# Designing a minibinder against ABHD10

The target is palmitoyl-protein thioesterase ABHD10, mitochondrial, from Gammaproteobacteria bacterium.

Target sequence: MTQHVIFSHGKDSEPWGRKILALADIARAAGCSVESVDYRGIDEVDRRLEKLLSVGRASASAPVLVGSSLGAWLSLAAAERLAARALFLMAPAVGLEPLLPPLPRLPAIDVCPTVIVHGWRDEIVPCDHALRFAAERRATLHVVDDDHRLHASTPQLQRWLAELLGSLS

Starting binder sequence: MPTKITLYYKETPENAVLVTLIYSDDGKKITVRIEDADGKEIPENDLSGLSDRERKIVLRILKFSKEVFEELNR

This is the structural model for those sequences.
């Protein structure tokens, strides 16, 4: 069965940025089909979420959702409704209420393998938010010596995504 | 099902430190495991082999995780 991976970029980023391109290469090498949602021109979080839901519902199989920053928040918010196979979240925008709406109920997220990577020097989303979220949601969390962009950690991101995808077969 | 939080800090690949927090199924107990890059266990009561920066990060992770654990069990 071919896994389908849906990427979601951050607030001011693009669908095929450097980080997503590197991770898409890993997903394709693992035999997955890939798709990256283009959120440019959509400022409202609710409309971004509806776009992700529309793309995910058109998928033939339950997707793996890979998101960065705001895109990770979207992936979390969509996970239950898309019956996501797994989540791979990079510097997720969690613990930012009321700037972002509350995330869905814990039990829906707990049934889906979730991997988080977060930079301990992140000045946009404090690492303590990721620590709390991972403990509450029973996620695997990798804390790395990096900032919000995780650029220096791209090889580790690739390794950990490959490991997650391999565990789903 | 136990919740596993695997925390990973490294200055270089050779200096990576892994902190694993394992919650019991009922959420009432937490077990800590600290490992170097080779997978060798570092005792929680003897962090002298870590750099000052590594030690501070490990201690911050442990302190915060225990605080979250206490809040979840109120």
């Amino acid at each position: 069965m071919t896994q389908h991976v849906i990427f979601s970029h951050g607030k001011d980023s693009e669908p095929w940025g450097r980080k997503i391109l590197a991770l898409a290469d890993i997903a394709r090498a693992a035999g997955c089909s890939v798709e990256s949602v283009d959120y440019r021109g959509i400022d409202e979080v609710d409309r971004r979420l509806e776009k992700l839901l529309s793309v995910g519902r058109a998928s033939a199989s339950a997707p793996v959702l890979v998101g960065s920053s705001l895109g990770a928040w979207l992936s979390l918010a969509a996970a239950e409704r898309l019956a996501a196979r797994a989540l791979f979240l990079m510097a997720p925008a969690v613990g930012l209420e009321p700037l972002l709406p509350p995330l869905p109920r814990l039990p829906a997220i707990d049934v889906c393998p979730t991997v988080i990577v977060h930079g301990w020097r992140d000045e946009i989303v404090p690492c303590d938010h990721a620590l709390r979220f991972a403990a509450e949601r029973r996620a695997t969390l990798h804390v790395v010596d990096d900032d919000h962009r995780l650029h220096a950690s791209t090889p580790q991101l690739q390794r950990w995504l490959a490991e997650l995808l391999g565990s789903l077969s | 099902m136990p919740t596993k939080i695997t925390l990973y800090y490294k200055e270089t690949p050779e200096n990576a430190v892994l902190v694993t927090l394992i919650y019991s199924d009922d959420g009432k107990k937490i077990t800590v495991r600290i490992e170097d890059a080779d997978g060798k266990e570092i005792p929680e009561n003897d962090l002298s082999g870590l750099s000052d920066r590594e030690r501070k990060i490990v201690l911050r992770i442990l302190k915060f995780s225990k605080e979250v654990f206490e809040e979840l069990n109120r």

Every structure and binding outcome here is a computed prediction, and none has been measured in an experiment.

## The binder's helix and first strand

Q: Is I57T, in the binder's helix, likely to improve, impair or maintain binding?

A: It likely maintains binding, so the starting design stays as the current lead. Ile57 rests against the target's Trp120, and the smaller threonine keeps that contact while also reaching Leu131. The binder shifts, and its first strand gains backbone hydrogen bonds to target Leu141 and Val143, with no net benefit predicted.

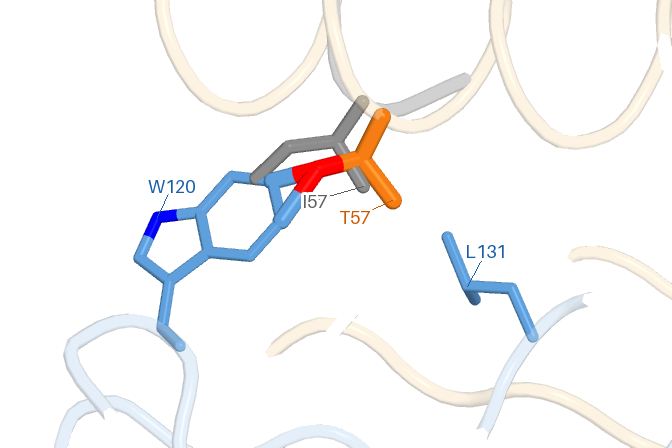
I57T beside target Trp120 and Leu131, with the old binder laid onto the new pose, the old side chain gray, the new one orange and target residues blue. Dashes in these pictures mark polar contacts in a single prediction; a bond that most other predictions lack is treated as absent in the text.

Q: Do I5T and Y9F in the first strand, with I61M in the helix, give better affinity than the current lead has?

A: No, predicted affinity is about equal, and the mutations are not kept. In a shifted pose, binder residue 5 trades target Ala134 and Ala135 for Leu141, and residue 9 loses touch with target Asp145. Met61 settles against the target's Leu131 and Val143, where isoleucine only grazed Leu131. Gains and losses may cancel.

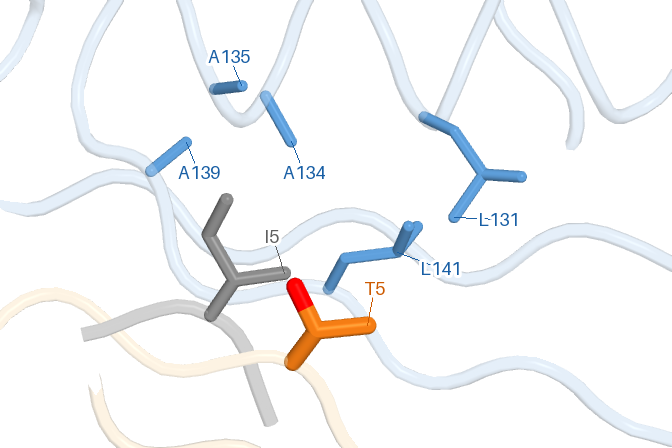
I5T among target Leu131, Ala134, Ala135 and Leu141.

Q: Can I order a variant with D25A in a loop and I61F in the helix without worrying about losing binding?

A: Yes, going by the prediction binding should improve, and this variant becomes the current lead. Phe61 lies against target Trp120 and Val143, a hydrophobic surface suited to an aromatic ring. The backbone of Ala25 hydrogen-bonds to target Arg138, whereas Asp25 had no lasting contact. The pose shifts, adding hydrogen bonds to target Leu141 and His142 but breaking the salt bridge from binder Arg53 to target Asp145. Neither mutation can take sole credit.

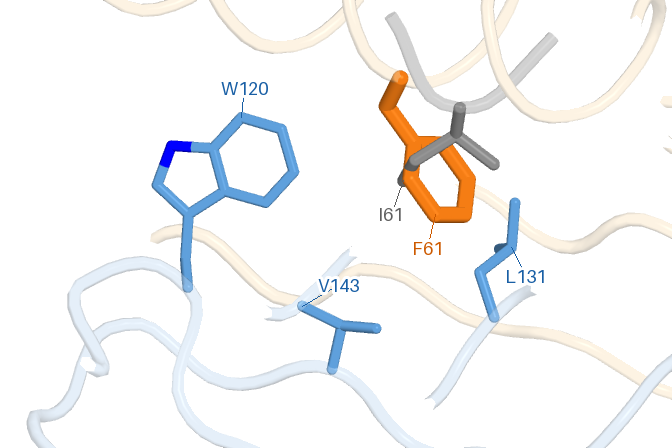
I61F with target Trp120, Leu131 and Val143.

Q: Could you check whether L7I in the first strand, with I57M and R60Y in the helix, gives the target a stronger partner?

A: It gives a weaker predicted partner, so the current lead stands. Ile7 meets target Val143 as leucine did, and Met57 makes fuller contact with target Trp120. Tyr60 keeps arginine's contact with that tryptophan and adds a hydrogen bond to target Asp128. These added contacts do not explain the decline.

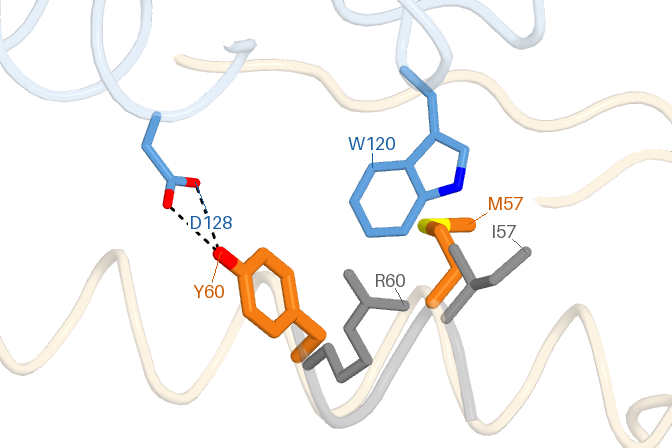
R60Y and I57M near target Trp120 and Asp128.

Q: What does F64L, in the helix, do to binding?

A: It greatly strengthens predicted binding and is carried forward. Leu64 touches the same target residues as Phe64, Asp128 and Leu131, so the contacts alone offer no explanation. One possibility is that the smaller aliphatic side chain fits against the target's helix more comfortably than a rigid ring.

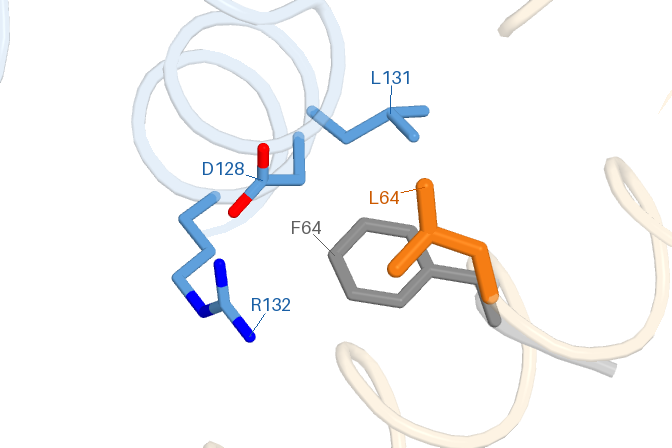
F64L facing target Asp128, Leu131 and Arg132.

Q: Does L7F, in the first strand, favour or disfavour binding to the target?

A: It favours binding in the model and joins the current lead. Leu7 reached only the target's Val143, while Phe7 spans Trp120, Val143 and Val144, probably covering more hydrophobic surface. Elsewhere, binder Thr3 comes to rest on target Ala134 and Ala135, and binder Phe61 gives up target Val143.

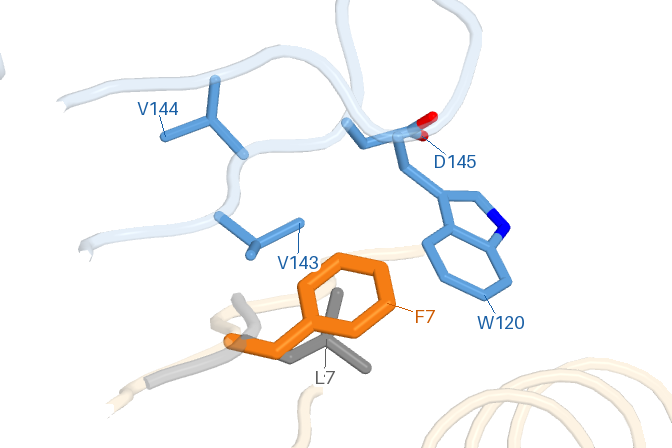
L7F with target Trp120, Val143 and Val144.

Q: Would you expect F7K in the first strand, with E70K in the helix, to improve, impair or maintain binding?

A: They likely impair it severely, and both are dropped. Lys7 still reaches target Trp120 and Val143 but loses Val144, while binder residue 70 has no stable target contact in either form. Putting a charge in place of a ring on a hydrophobic patch is the likelier cause, though this variant does not separate the two mutations.

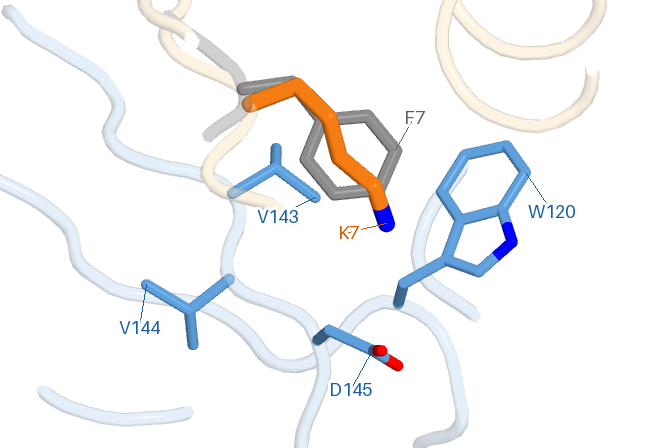
F7K with target Trp120, Val143 and Val144.

Q: Does L64H, in the helix, give better affinity than the current lead has?

A: No, modelled affinity is poorer, so Leu64 stays. Histidine hydrogen-bonds to target Asp128 but loses leucine's close fit against both Asp128 and Leu131. The polar bond apparently does not repay the lost packing.

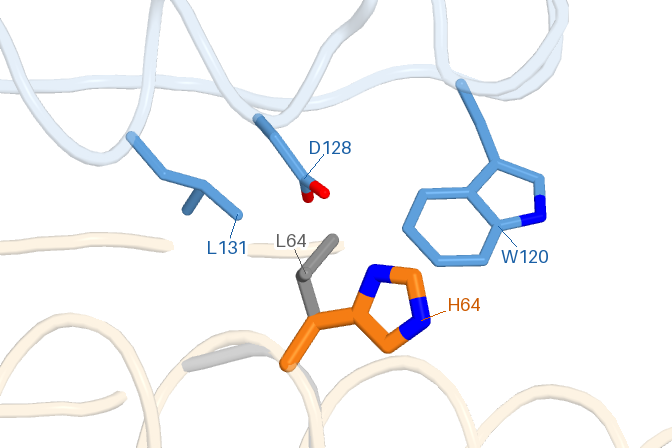
L64H near target Trp120, Asp128 and Leu131.

## The strand pairing and its neighbours

Q: Can I order K4L, in the first strand, without worrying about losing binding?

A: Yes, binding is predicted to hold steady, though the current lead keeps Lys4. Both residues hydrogen-bond to target Leu141 backbone to backbone, which needs no particular side chain. Leucine adds contact with target Thr140, while binder Thr3 slips off target Ala134 and Ala135.

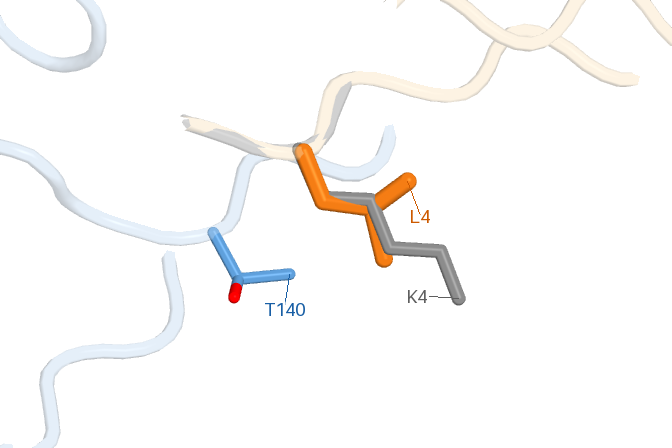
K4L next to target Thr140.

Q: Could you check whether K4Y and I5L in the first strand, with E71T in the helix, make a stronger partner for the target?

A: They make a far weaker one in the prediction and are discarded. Tyr4 preserves the backbone bond to target Leu141, and Leu5 keeps touching that residue but loses target Leu131. Thr71 only brushes target Arg132, where Glu71 formed a salt bridge, and binder Thr3 again leaves the two target alanines. Both the lost charge pair and the reduced packing could contribute.

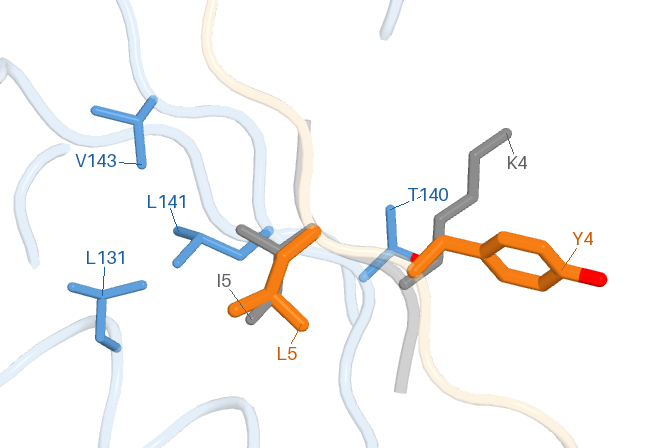
K4Y and I5L with target Leu131, Thr140, Leu141 and Val143.

Q: What do Y9L in the first strand, Y23F in the second and S65T in the helix do to binding?

A: They sharply weaken computed binding, and the current lead is unchanged. Binder Tyr9 and Tyr23 lean on target Asp145 and Ala135, respectively, and their replacements hardly reach them. Residue 65 skims target Leu131 either way. Binder Leu72 also loses target Ala135, and gains elsewhere, including a salt bridge from binder Arg53 to target Asp145, do not compensate. The tyrosines' reach may matter, but neither is changed alone.

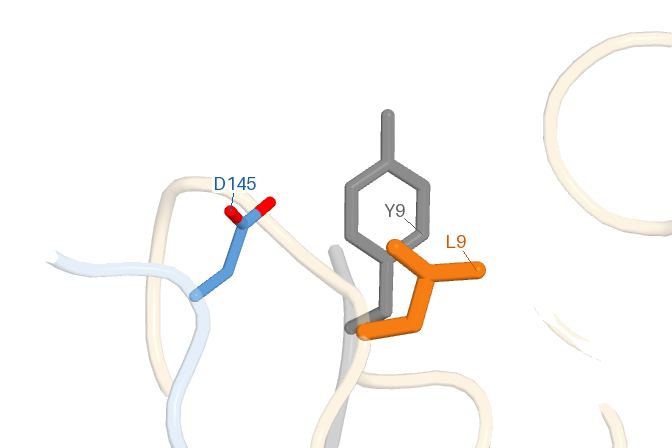
Y9L next to target Asp145.

## The binder's N-terminal loop

Q: Does T3D, in this loop, favour or disfavour binding?

A: It is predicted to disfavour binding, so Thr3 stays. Aspartate lies against target Arg138 and forms a salt bridge with it, but gives up threonine's contacts with target Ala134 and Ala135. A small neutral residue against these alanines seems worth more than the new charge pair.

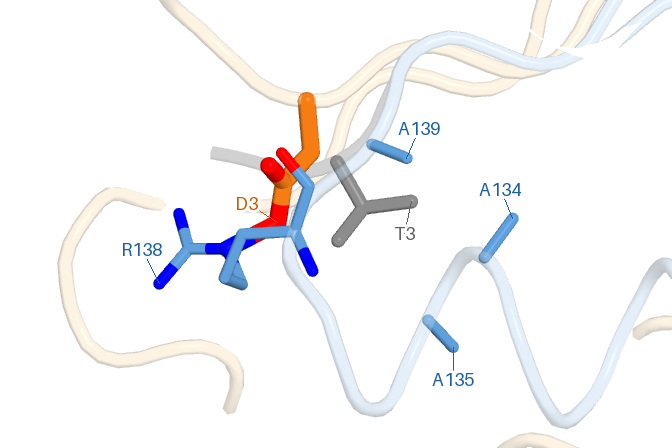
T3D near target Ala134, Ala135 and Arg138.

Q: Are M1Q and P2E, at the tip of the chain, likely to improve, impair or maintain binding?

A: They likely maintain it and are not adopted. Gln1 sits more closely against target Ile109 and Arg138 than methionine did, while Glu2, like proline, only grazes that arginine. The tip appears to contribute little.

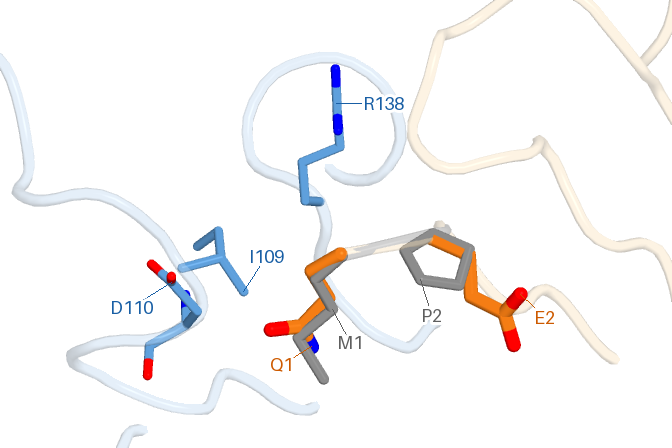
M1Q and P2E near target Ile109, Asp110 and Arg138.

## Around the target's Trp120 and adjoining strand

Q: Does F61N, in the helix, give better affinity than the current lead has?

A: No, predicted affinity is far poorer, and Phe61 is retained. Its ring rests on target Trp120, whereas the small, polar asparagine makes no lasting target contact. Binder Phe7 also loses that tryptophan, although binder Ile57 gains it. This suggests that Phe61 both supplies hydrophobic contact and helps position Phe7.

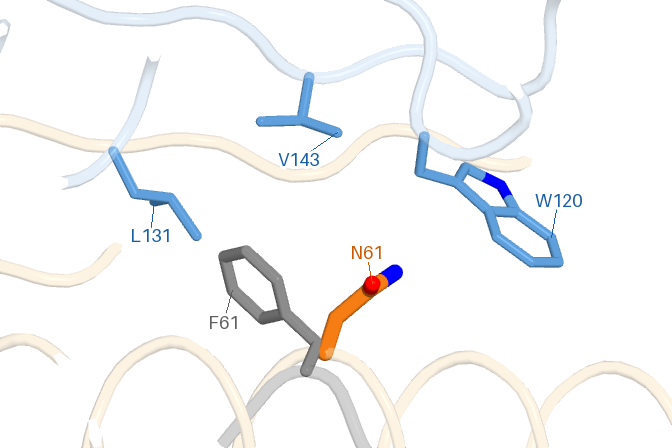
F61N with target Trp120, Leu131 and Val143.

Q: Can I order K4R in the first strand, A16S in the second and R60E in the helix without worrying about losing binding?

A: Yes, binding is expected to improve, and all three enter the current lead. Arg4 keeps the backbone bond to target Leu141 and adds one to Ala139. Glu60 touches target Trp120 as arginine did, and residue 16 has no stable target contact before or after. Binder Thr3 gains hydrogen bonds to the backbone of target Ala134 and Ala135, Phe61 regains target Val143, and Leu72 leaves target Ala135. Longer strand pairing may help, but no single mutation can be credited.

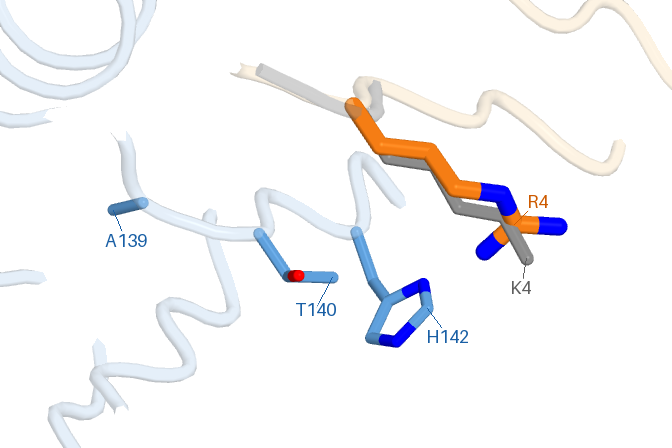
K4R alongside target Ala139, Thr140 and His142.

Q: Could you check whether M1F at the N-terminus, with F61E in the helix, gives the target a stronger partner?

A: It gives a far weaker predicted partner and is set aside. The binder cannot be placed reliably, so its new contacts are unknown. Met1 only brushed target Arg138, whereas Phe61 nestled among target Trp120, Leu131 and Val143. A negative charge in that hydrophobic site is the likelier culprit, in keeping with F61N.

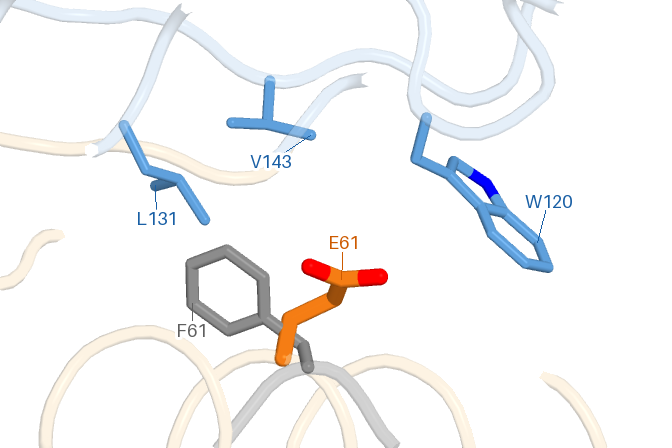
F61E with target Trp120, Leu131 and Val143.

Q: What do I5T in the first strand and F61L and E71P in the helix do to binding?

A: They greatly weaken modelled binding, leaving the pose uncertain, and none is kept. In the current lead, Ile5 touches target Leu131 and Leu141, Phe61 covers the patch around target Trp120, and Glu71 pairs with target Arg132. The variant shrinks both hydrophobic side chains and swaps the charge for a proline, which can distort a helix. Any of these could matter, although I5T was tolerated in an earlier combination.

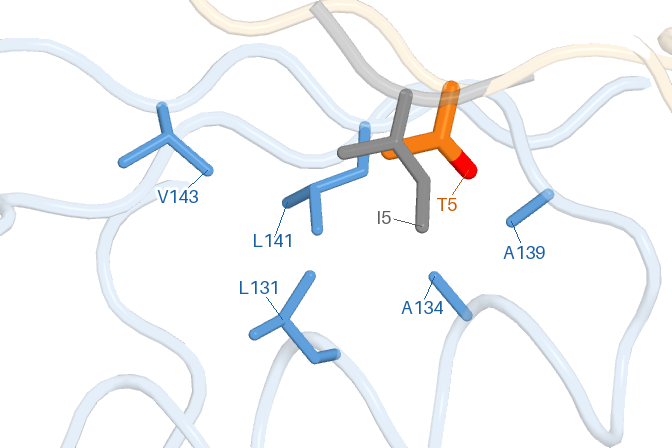
I5T among target Leu131, Ala134, Leu141 and Val143.

## The whole interface

The best design carries K4R, L7F, A16S, D25A, R60E, I61F and F64L. It is predicted to bind far better than the starting design, and its interface is modelled with confidence.

Final binder sequence: MPTRITFYYKETPENSVLVTLIYSADGKKITVRIEDADGKEIPENDLSGLSDRERKIVLEFLKLSKEVFEELNR

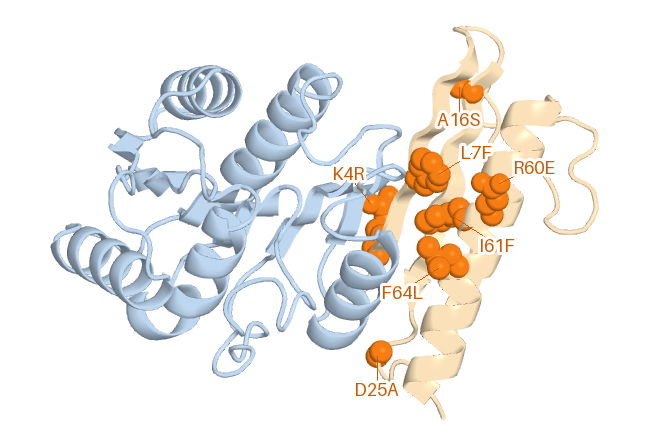
The final complex, with the target pale blue, the binder pale orange and side chains that differ from the start as orange spheres.

The predictions favour a binder that pairs a strand with the target's backbone at Ala139, Leu141 and Val143 and covers the hydrophobic surface formed by Trp120, Leu131 and Val143. Binder positions 4 and 6 make the backbone bonds, and position 4 accepts lysine, leucine or arginine. The clearest side-chain preferences are phenylalanine at 7 and 61, leucine over phenylalanine or histidine at 64, and threonine over aspartate at 3.

With less certainty, because they were only changed in combinations, the predictions also favour keeping the binder's Ile5, Tyr9 and Tyr23, along with Glu71 opposite target Arg132. They argue against polar or charged residues at binder positions 7, 61 and 64, and against giving up close packing to gain a lone hydrogen bond or salt bridge.